# Fitting a helical minibinder to a Bradyrhizobium repressor domain

The starting design was a 64-residue minibinder that laid two helices against a largely helical surface. Its target was the tetracyclin repressor SCO1712-like C-terminal domain-containing protein from Bradyrhizobium. All structures and binding effects described here were computed, not measured.

Target sequence: MVEATQADPIVQKIDEEDVAYLAGLVGDALQRIAPKVPIATLTSFSQLTMVLIAAAVRHAITLPPPEGRRSLALFKQILPRDLSAVEQLAGTRARR

Starting binder: SFKDFIKLLAFLFYRIVDLKEERWQKRKPKPDDSIEDIKDLSRDLRKKLEELLRVVKKRVKKAN

Predicted starting complex, target first:
């Protein structure tokens, strides 16, 4: 009950602060390797990805351990596809 | 190469997932936790990620 519907507001606040901090670091790294992609696009990608990671972890820890591990394993298979999207944007925008 | 940097960033994302999972598995939030009790775990996570990012940035410079 407590874990499902009344998550600790302190934990949520820390997760939100971590998302903002990590998105900044990741966005800076992406800008260095994909400088031709607009900053707004890299910022949105970084923020979305960190939000998704935070949500996936919070979800997985509410599940029985085997289900949680499976959920995160599947999520990790999705993450490289997000990075492939950035790679395509860097190449595609160079052609246009 | 650009593909090498994408691999490093995927590794960074995997580490972020693992570190966030480890933080909550190592210490599940309790109703009586204080902000200070949880901030130490977040501070440790941030230090580890800053080191990983430093490595990633260093390898980006080397590839140039």
């Amino acid at each position: 009950m407590v874990e499902a519907t009344q998550a600790d507001p302190i934990v949520q606040k820390i997760d939100e602060e971590d998302v903002a901090y990590l998105a900044g670091l990741v966005g800076d790294a992406l800008q260095r390797i994909a400088p031709k992609v607009p900053i707004a696009t890299l910022t949105s990608f970084s923020q979305l990805t960190m939000v998704l990671i935070a949500a996936a972890v919070r979800h997985a820890i509410t599940l029985p351990p085997p289900e949680g591990r499976r959920s995160l394993a599947l999520f990790k298979q999705i993450l490289p596809r997000d990075l492939s999207a950035v790679e395509q944007l860097a190449g595609t925008r160079a052609r246009r | 190469s650009f593909k090498d940097f994408i691999k490093l960033l995927a590794f960074l994302f995997y580490r972020i997932v693992d570190l966030k999972e480890e933080r909550w598995q190592k210490r599940k939030p309790k109703p009586d936790d204080s902000i200070e009790d949880i901030k130490d775990l977040s501070r440790d996570l941030r230090k580890k990620l800053e080191e990983l990012l430093r490595v990633v940035k260093k390898r980006v410079k080397k590839a140039n």

The binder's first helix supplied most of the interface. Its F5 and L9 rested on target I33, while F13, I16 and V17 covered a mostly nonpolar surface around target M50, I53 and L79. Binder Y14 and D18 held target K76, binder R23 paired with target D15 and D18, and binder W24 lay against target V11 and I61. The second helix ran back across target I10, Y21, L22 and L25.

Each step made one or more replacements in the binder and was compared with the reference, the best design up to that point.

## The central face and its borders

Step 1, I6->A/Y14->L, was a predicted wash against the starting design. Alanine only grazed target L83, and leucine stayed against target K76 but could not reproduce the tyrosine's hydrogen bond to that residue's backbone. These contacts appeared dispensable here, but removing them brought no advantage, and the reference was kept.

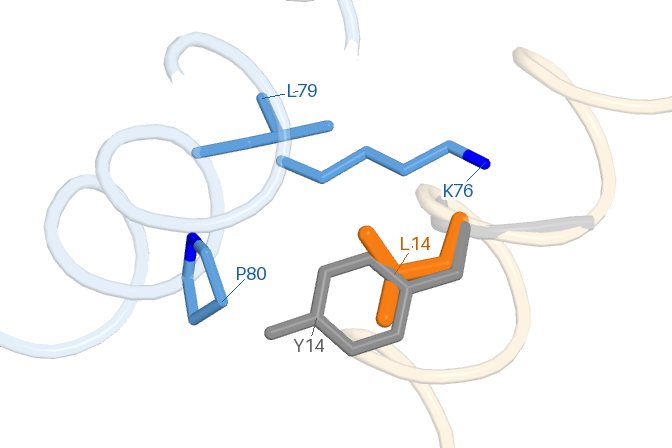
Y14->L beside target K76, L79 and P80, with the old side chain in gray, the new one in orange and target residues in blue. The close-ups each come from a single predicted structure, whose polar contacts are dashed; the text counts only contacts that most of the models share.

Step 2, R23->K/K39->W, was predicted to reduce affinity. Binder R23 had formed salt bridges with target D15 and D18, whereas K39 had scarcely reached target I14. Lysine may bridge neighboring carboxylates less well than arginine's broad guanidinium group, or tryptophan may have been too bulky. The variant could not be placed reliably, so the cause remained open, and it was discarded.

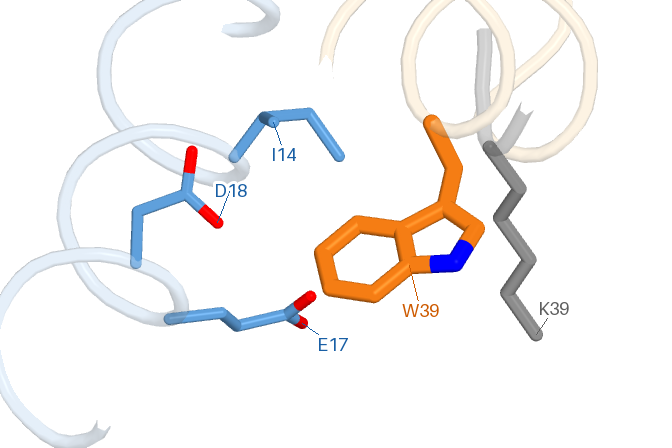
K39->W near target I14, E17 and D18.

In step 3, I16->N/W24->F/I35->V, the computed change in binding was a large decrease. Binder I16 had lain on target M50 and I53, W24 on target V11 and I61, and I35 on target I10. No dependable arrangement emerged for the variant, which was dropped. Burying a polar amide against nonpolar side chains was a plausible cost, although the other replacements also removed hydrophobic bulk.

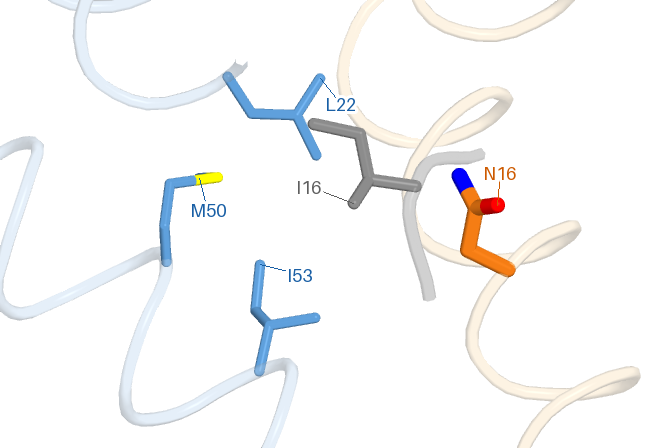
I16->N near target L22, M50 and I53, with the variant laid onto the earlier design's pose.

Step 4, E21->L/L53->Y, was predicted to destabilize the complex severely. Binder E21 had touched target L72, and L53 had rested on target L25. A tyrosine ring might have crowded the second helix's contact, but the variant's position was too uncertain to show this or to separate the replacements. The starting design remained the reference.

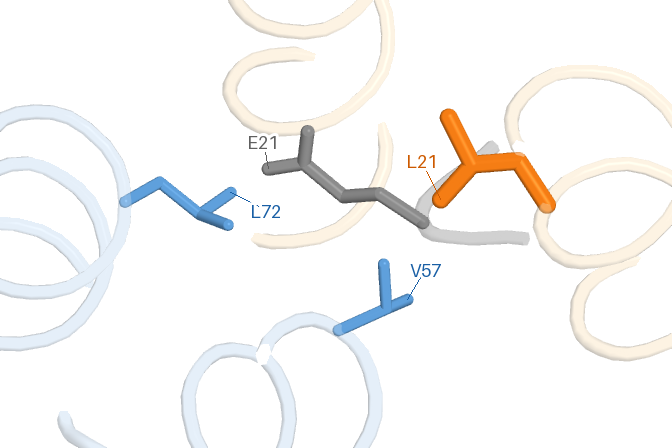
E21->L beside target V57 and L72.

## The amino-terminal end and the hydrophobic middle

Step 5, I6->P, gave a predicted gain over the reference. Isoleucine had leaned on target L83, while proline made no persistent contact with the target. Elsewhere, binder F13 reached target F45 and binder K57 reached target R32. Proline restricts the backbone and is often accommodated near the start of a helix, so it may have helped indirectly by changing how the binder sat. This variant became the reference.

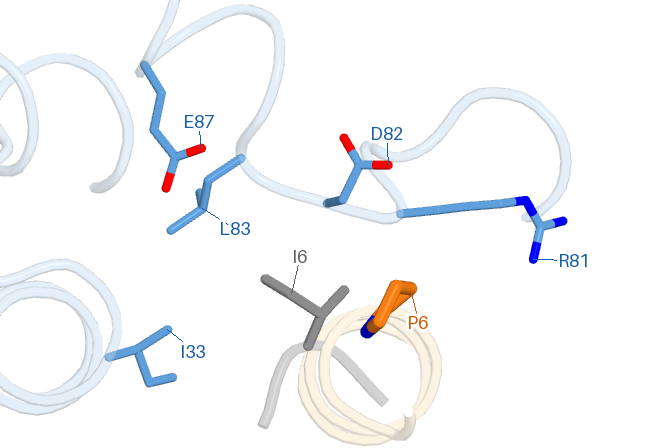
I6->P with target I33, R81, L83 and E87.

Step 6, F5->L/F13->Y, was modelled as affinity-reducing. Leucine preserved the contact with target I33. Tyrosine kept target T49 and M50 but exchanged target F45 and P80 for I53 and L79. The added hydroxyl may have shifted the ring, though the loss could not be assigned to either replacement alone. Neither was kept.

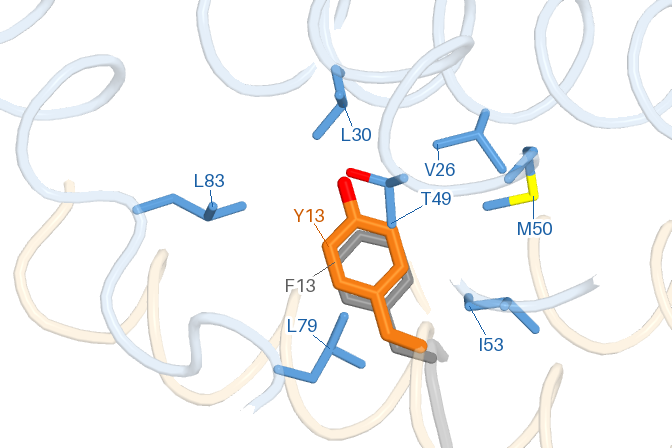
F13->Y among target T49, M50, I53 and L79.

For step 7, I35->K/L53->S, essentially no change in binding was computed, and the reference stood. Lysine gave up the isoleucine's faint contacts with target K13 and I14, while serine retained target L25 but lost V26. Binder W24 picked up target A7, Q12 and D15, perhaps offsetting packing lost by binder P29 and I38. Position 53 thus seemed able to accept a smaller side chain.

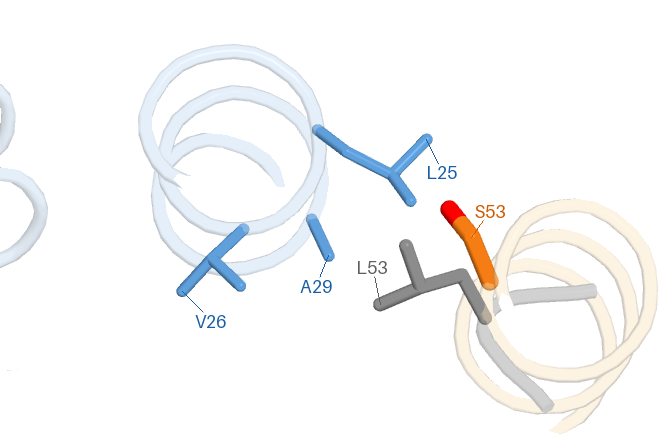
L53->S facing target L25, V26 and A29.

Step 8, Y14->L/I16->S/K20->Y, destabilized the modelled complex and was rejected. Leucine again removed the hydrogen bond to target K76, and serine left target M50 and hardly reached I53. Tyrosine traded a salt bridge with target D15 for broader packing that included target L22 and A54. As in step 3, a polar residue at binder position 16 accompanied a loss, suggesting a need for nonpolar bulk there, although neither step isolated it.

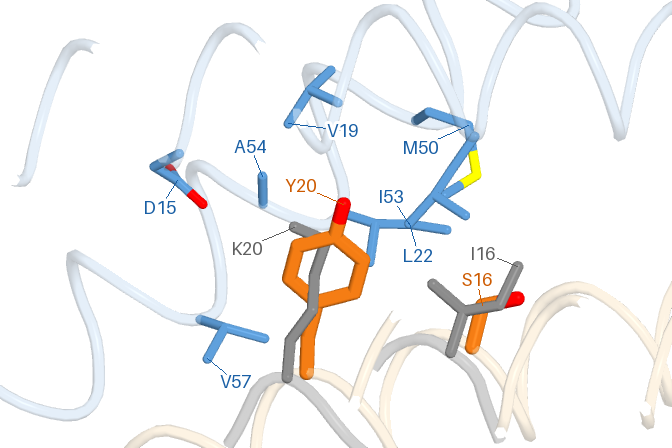
K20->Y and I16->S with target D15, L22, M50, I53, A54 and V57.

Step 9, F5->V/F13->Y/L53->G, came out as a wash in predicted binding, leaving the reference in place. Valine touched target L30 and L83 as well as I33, while glycine surrendered most of the packing at binder position 53. This time Y13 formed a hydrogen bond to the backbone of target P80, though binder Y14 lost its bond to target K76. Having a partner for the hydroxyl may explain why tyrosine was tolerated in this combination.

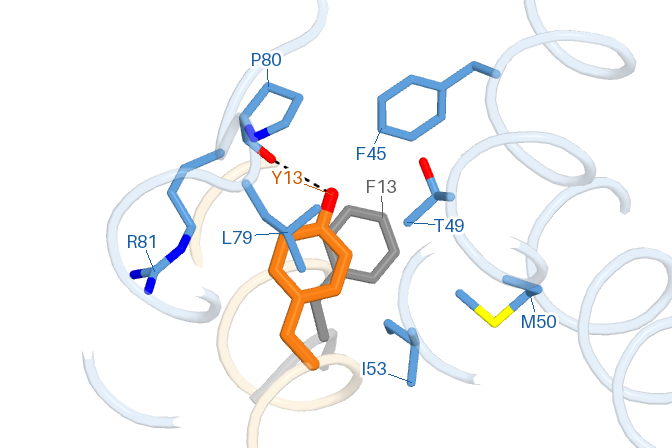
F13->Y near target T49, L79, P80 and R81.

Step 10, Y14->Q/V17->L, was predicted to reduce affinity sharply and was set aside. Binder Y14 had held target K76, and V17 had nestled among target I53, L72, F75 and K76. The variant yielded no trustworthy placement. Since Y14 had been replaced without apparent cost in step 1, overfilling the valine's site was a reasonable suspicion, but glutamine could also have contributed.

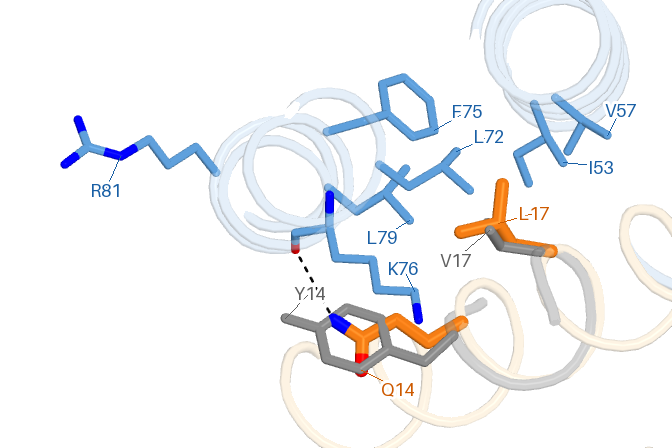
V17->L and Y14->Q with target I53, L72, F75 and K76.

With step 11, F5->I/L49->V, computed binding increased. Isoleucine kept target I33 and added L83, and binder L8 also settled against target I33. Valine maintained the leucine's contact with target L22. A branched aliphatic side chain may have fitted the amino-terminal end better than a ring, though the replacements were not tested separately. Both entered the reference.

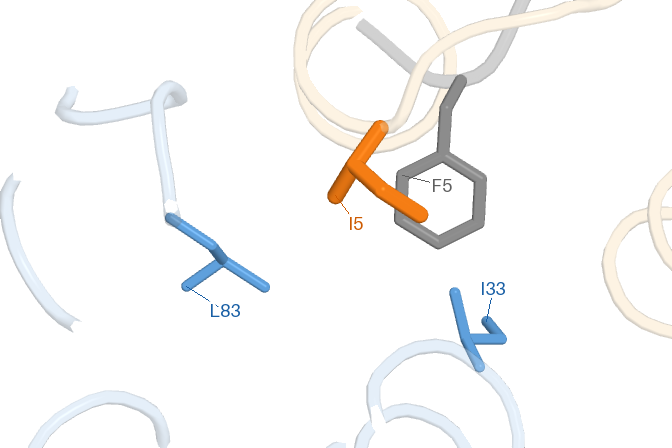
F5->I beside target I33 and L83.

## The acidic patch and the flanking surfaces

Step 12, L12->I/K20->Y/K57->L, was predicted to stabilize the complex. Binder position 12 remained marginal to the interface. K20 had lain along target I53 and V57, whereas tyrosine covered target V19, A54 and V57 and hydrogen-bonded to target D15. Binder K57 had placed its positive charge near target R32, and leucine removed that charge while packing against target A29, R32 and I33.

Better packing and relief of repulsion could both have helped, outweighing the lost salt bridge between binder R23 and target D15. All three replacements were carried forward. K20->Y had also appeared in step 8, a reminder that a group's result need not apply to each member.

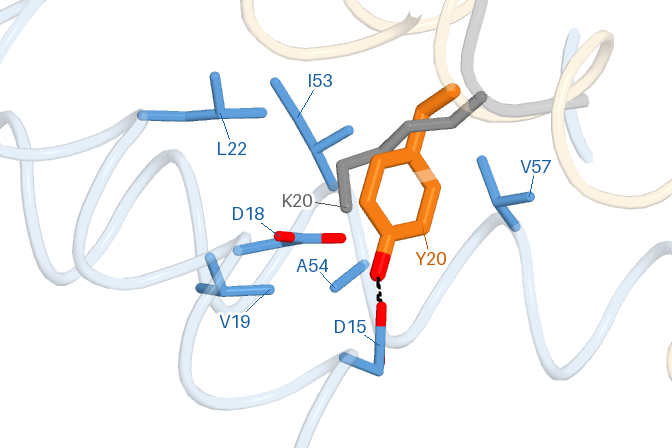
K20->Y among target D15, V19, A54 and V57.

Step 13, L8->F/W24->F, amounted to a predicted wash and was not adopted. Phenylalanine at position 8 lost the leucine's hold on target I33. The smaller ring at position 24 kept target I61 but released V11 and D15. Fresh contacts, including binder I5 with target A34 and binder Y20 with target L22, may have compensated.

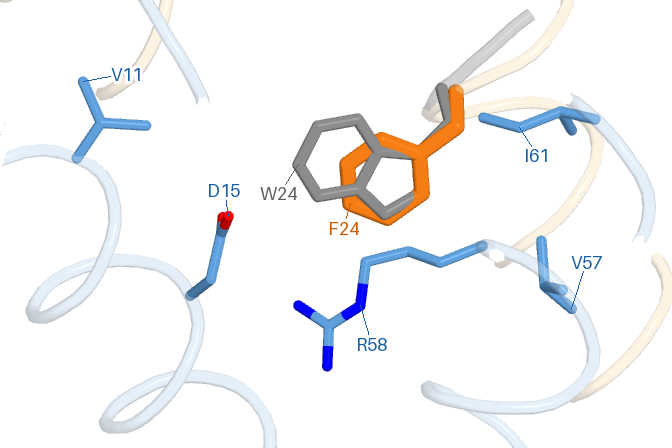
W24->F with target V11, D15, R58 and I61.

Step 14, Y20->F/E21->L, was modelled as affinity-neutral, so the reference stayed. Phenylalanine lost the hydrogen bond to target D15 but added target L22, M50 and I53, and binder R23 regained its salt bridge with target D15. Leucine touched target V57 and L72 just as glutamate had. The ring at position 20 therefore seemed more important than its hydroxyl. The tolerance of E21->L here also pointed toward L53->Y as the likelier problem in step 4.

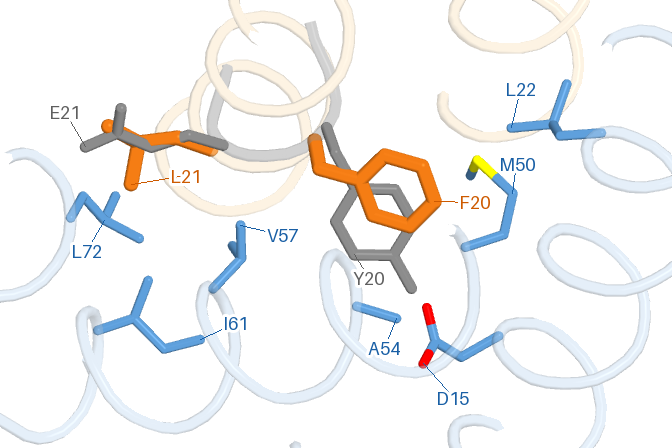
Y20->F and E21->L near target D15, L22, A54, V57 and L72.

For step 15, E21->W/V56->I/L57->Y, the prediction was a decrease in binding. Tryptophan left target V57 and spread over target A60, I61, G68, R69 and L72, while binder position 56 still only brushed target I33. Tyrosine retained target R32 but lost the leucine's contacts with target A29 and I33, which may have been costly. The tryptophan's wider footprint did not translate into a better design, and the variant was dropped.

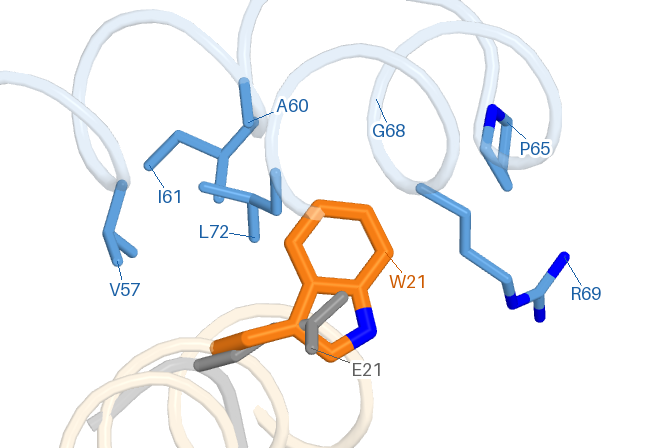
E21->W against target A60, I61, G68, R69 and L72.

## Around the connecting loop and second helix

Step 16, W24->F/D33->L, stabilized the predicted complex and became the reference. Phenylalanine again left target V11 and D15, but now lay against target R58 as well as I61. Target D15 lost its hydrogen bond from binder Y20 and gained a salt bridge with binder R27, while binder K28 bonded to the backbone of target I61.

Neither aspartate nor leucine at binder position 33 made lasting contact with the target. Because W24->F had been part of a neutral pair in step 13, the difference might reflect an indirect effect on the loop or the retention of binder L8. The contacts did not settle this.

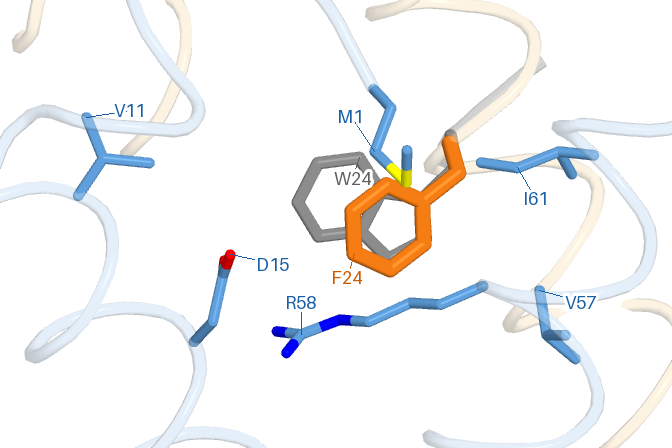
W24->F near target D15, V57, R58 and I61.

Step 17, P31->K/V49->I, brought neither gain nor loss in predicted binding. Proline had only skimmed target E3 and A4, and lysine found no stable partner. Isoleucine rested on target L22, as valine and leucine had before it, suggesting that several aliphatic shapes suited this site. The reference was retained.

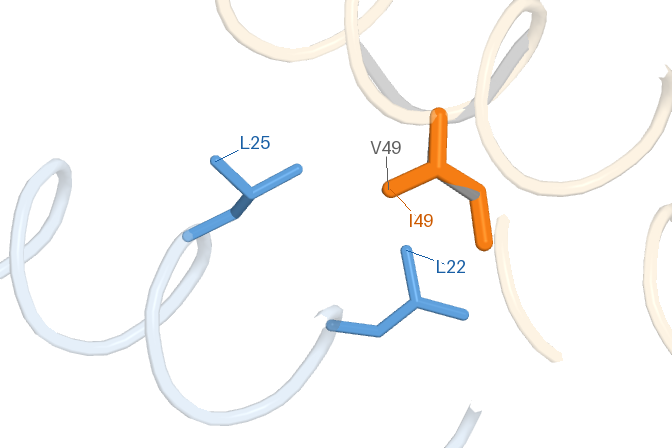
V49->I beside target L22 and L25.

Step 18, I35->K, was computed to be affinity-neutral and was not carried forward. Lysine preserved the contact with target I10, added V11 and formed a salt bridge with target D8. At the edge of an interface, such a charge pair may do little more than repay the cost of displacing water.

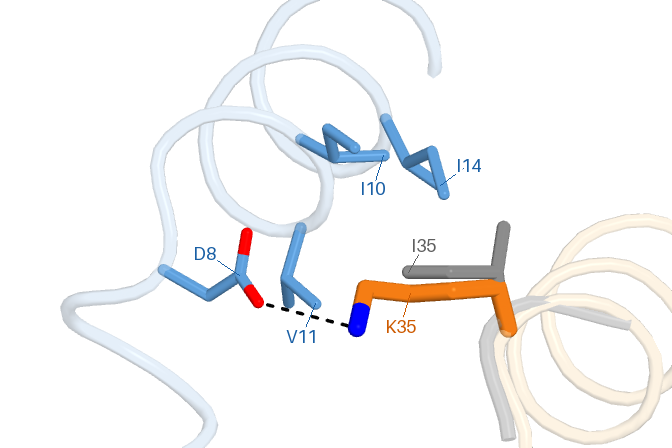
I35->K with target D8, I10, V11 and I14.

## The interface as a whole

The best design was the reference established in step 16. It carried F5->I/I6->P/L12->I/K20->Y/W24->F/D33->L/L49->V/K57->L and was predicted to bind far better than the starting design, with a confidently modelled interface.

Final binder: SFKDIPKLLAFIFYRIVDLYEERFQKRKPKPDLSIEDIKDLSRDLRKKVEELLRVVLKRVKKAN

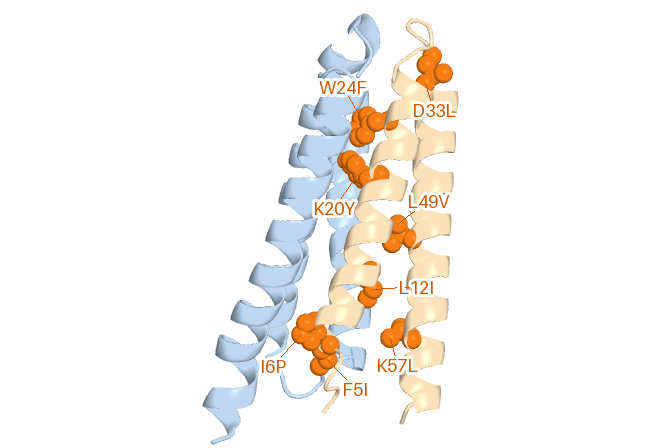
The final complex, with the target in pale blue, the binder in pale orange and side chains that differ from the start as orange spheres.

The predictions favored a hydrophobic center on the binder's first helix: F13 against target V26, F45, T49 and L79, I16 against target M50 and I53, and a compact V17 beside target L72 and F75. Aromatic rings at binder positions 20 and 24 extended this face toward target A54, V57 and I61. Proline at position 6 was the only replacement to give a predicted gain on its own.

On the second helix, the favored design placed aliphatic residues at positions 49, 53 and 57, facing target L22, L25 and A29. Charged partners bordered the nonpolar surface, with binder D18 meeting target K76, binder R23 and R46 meeting target D18, and binder R27 meeting target D15. Binder positions 31 and 35 appeared permissive.

The warnings came from combined replacements and were therefore less certain. The predictions favored keeping arginine at binder position 23 and avoiding polar residues at 16, extra bulk at 17, large aromatic rings at 39, 53 and 57, and a positive charge beside target R32.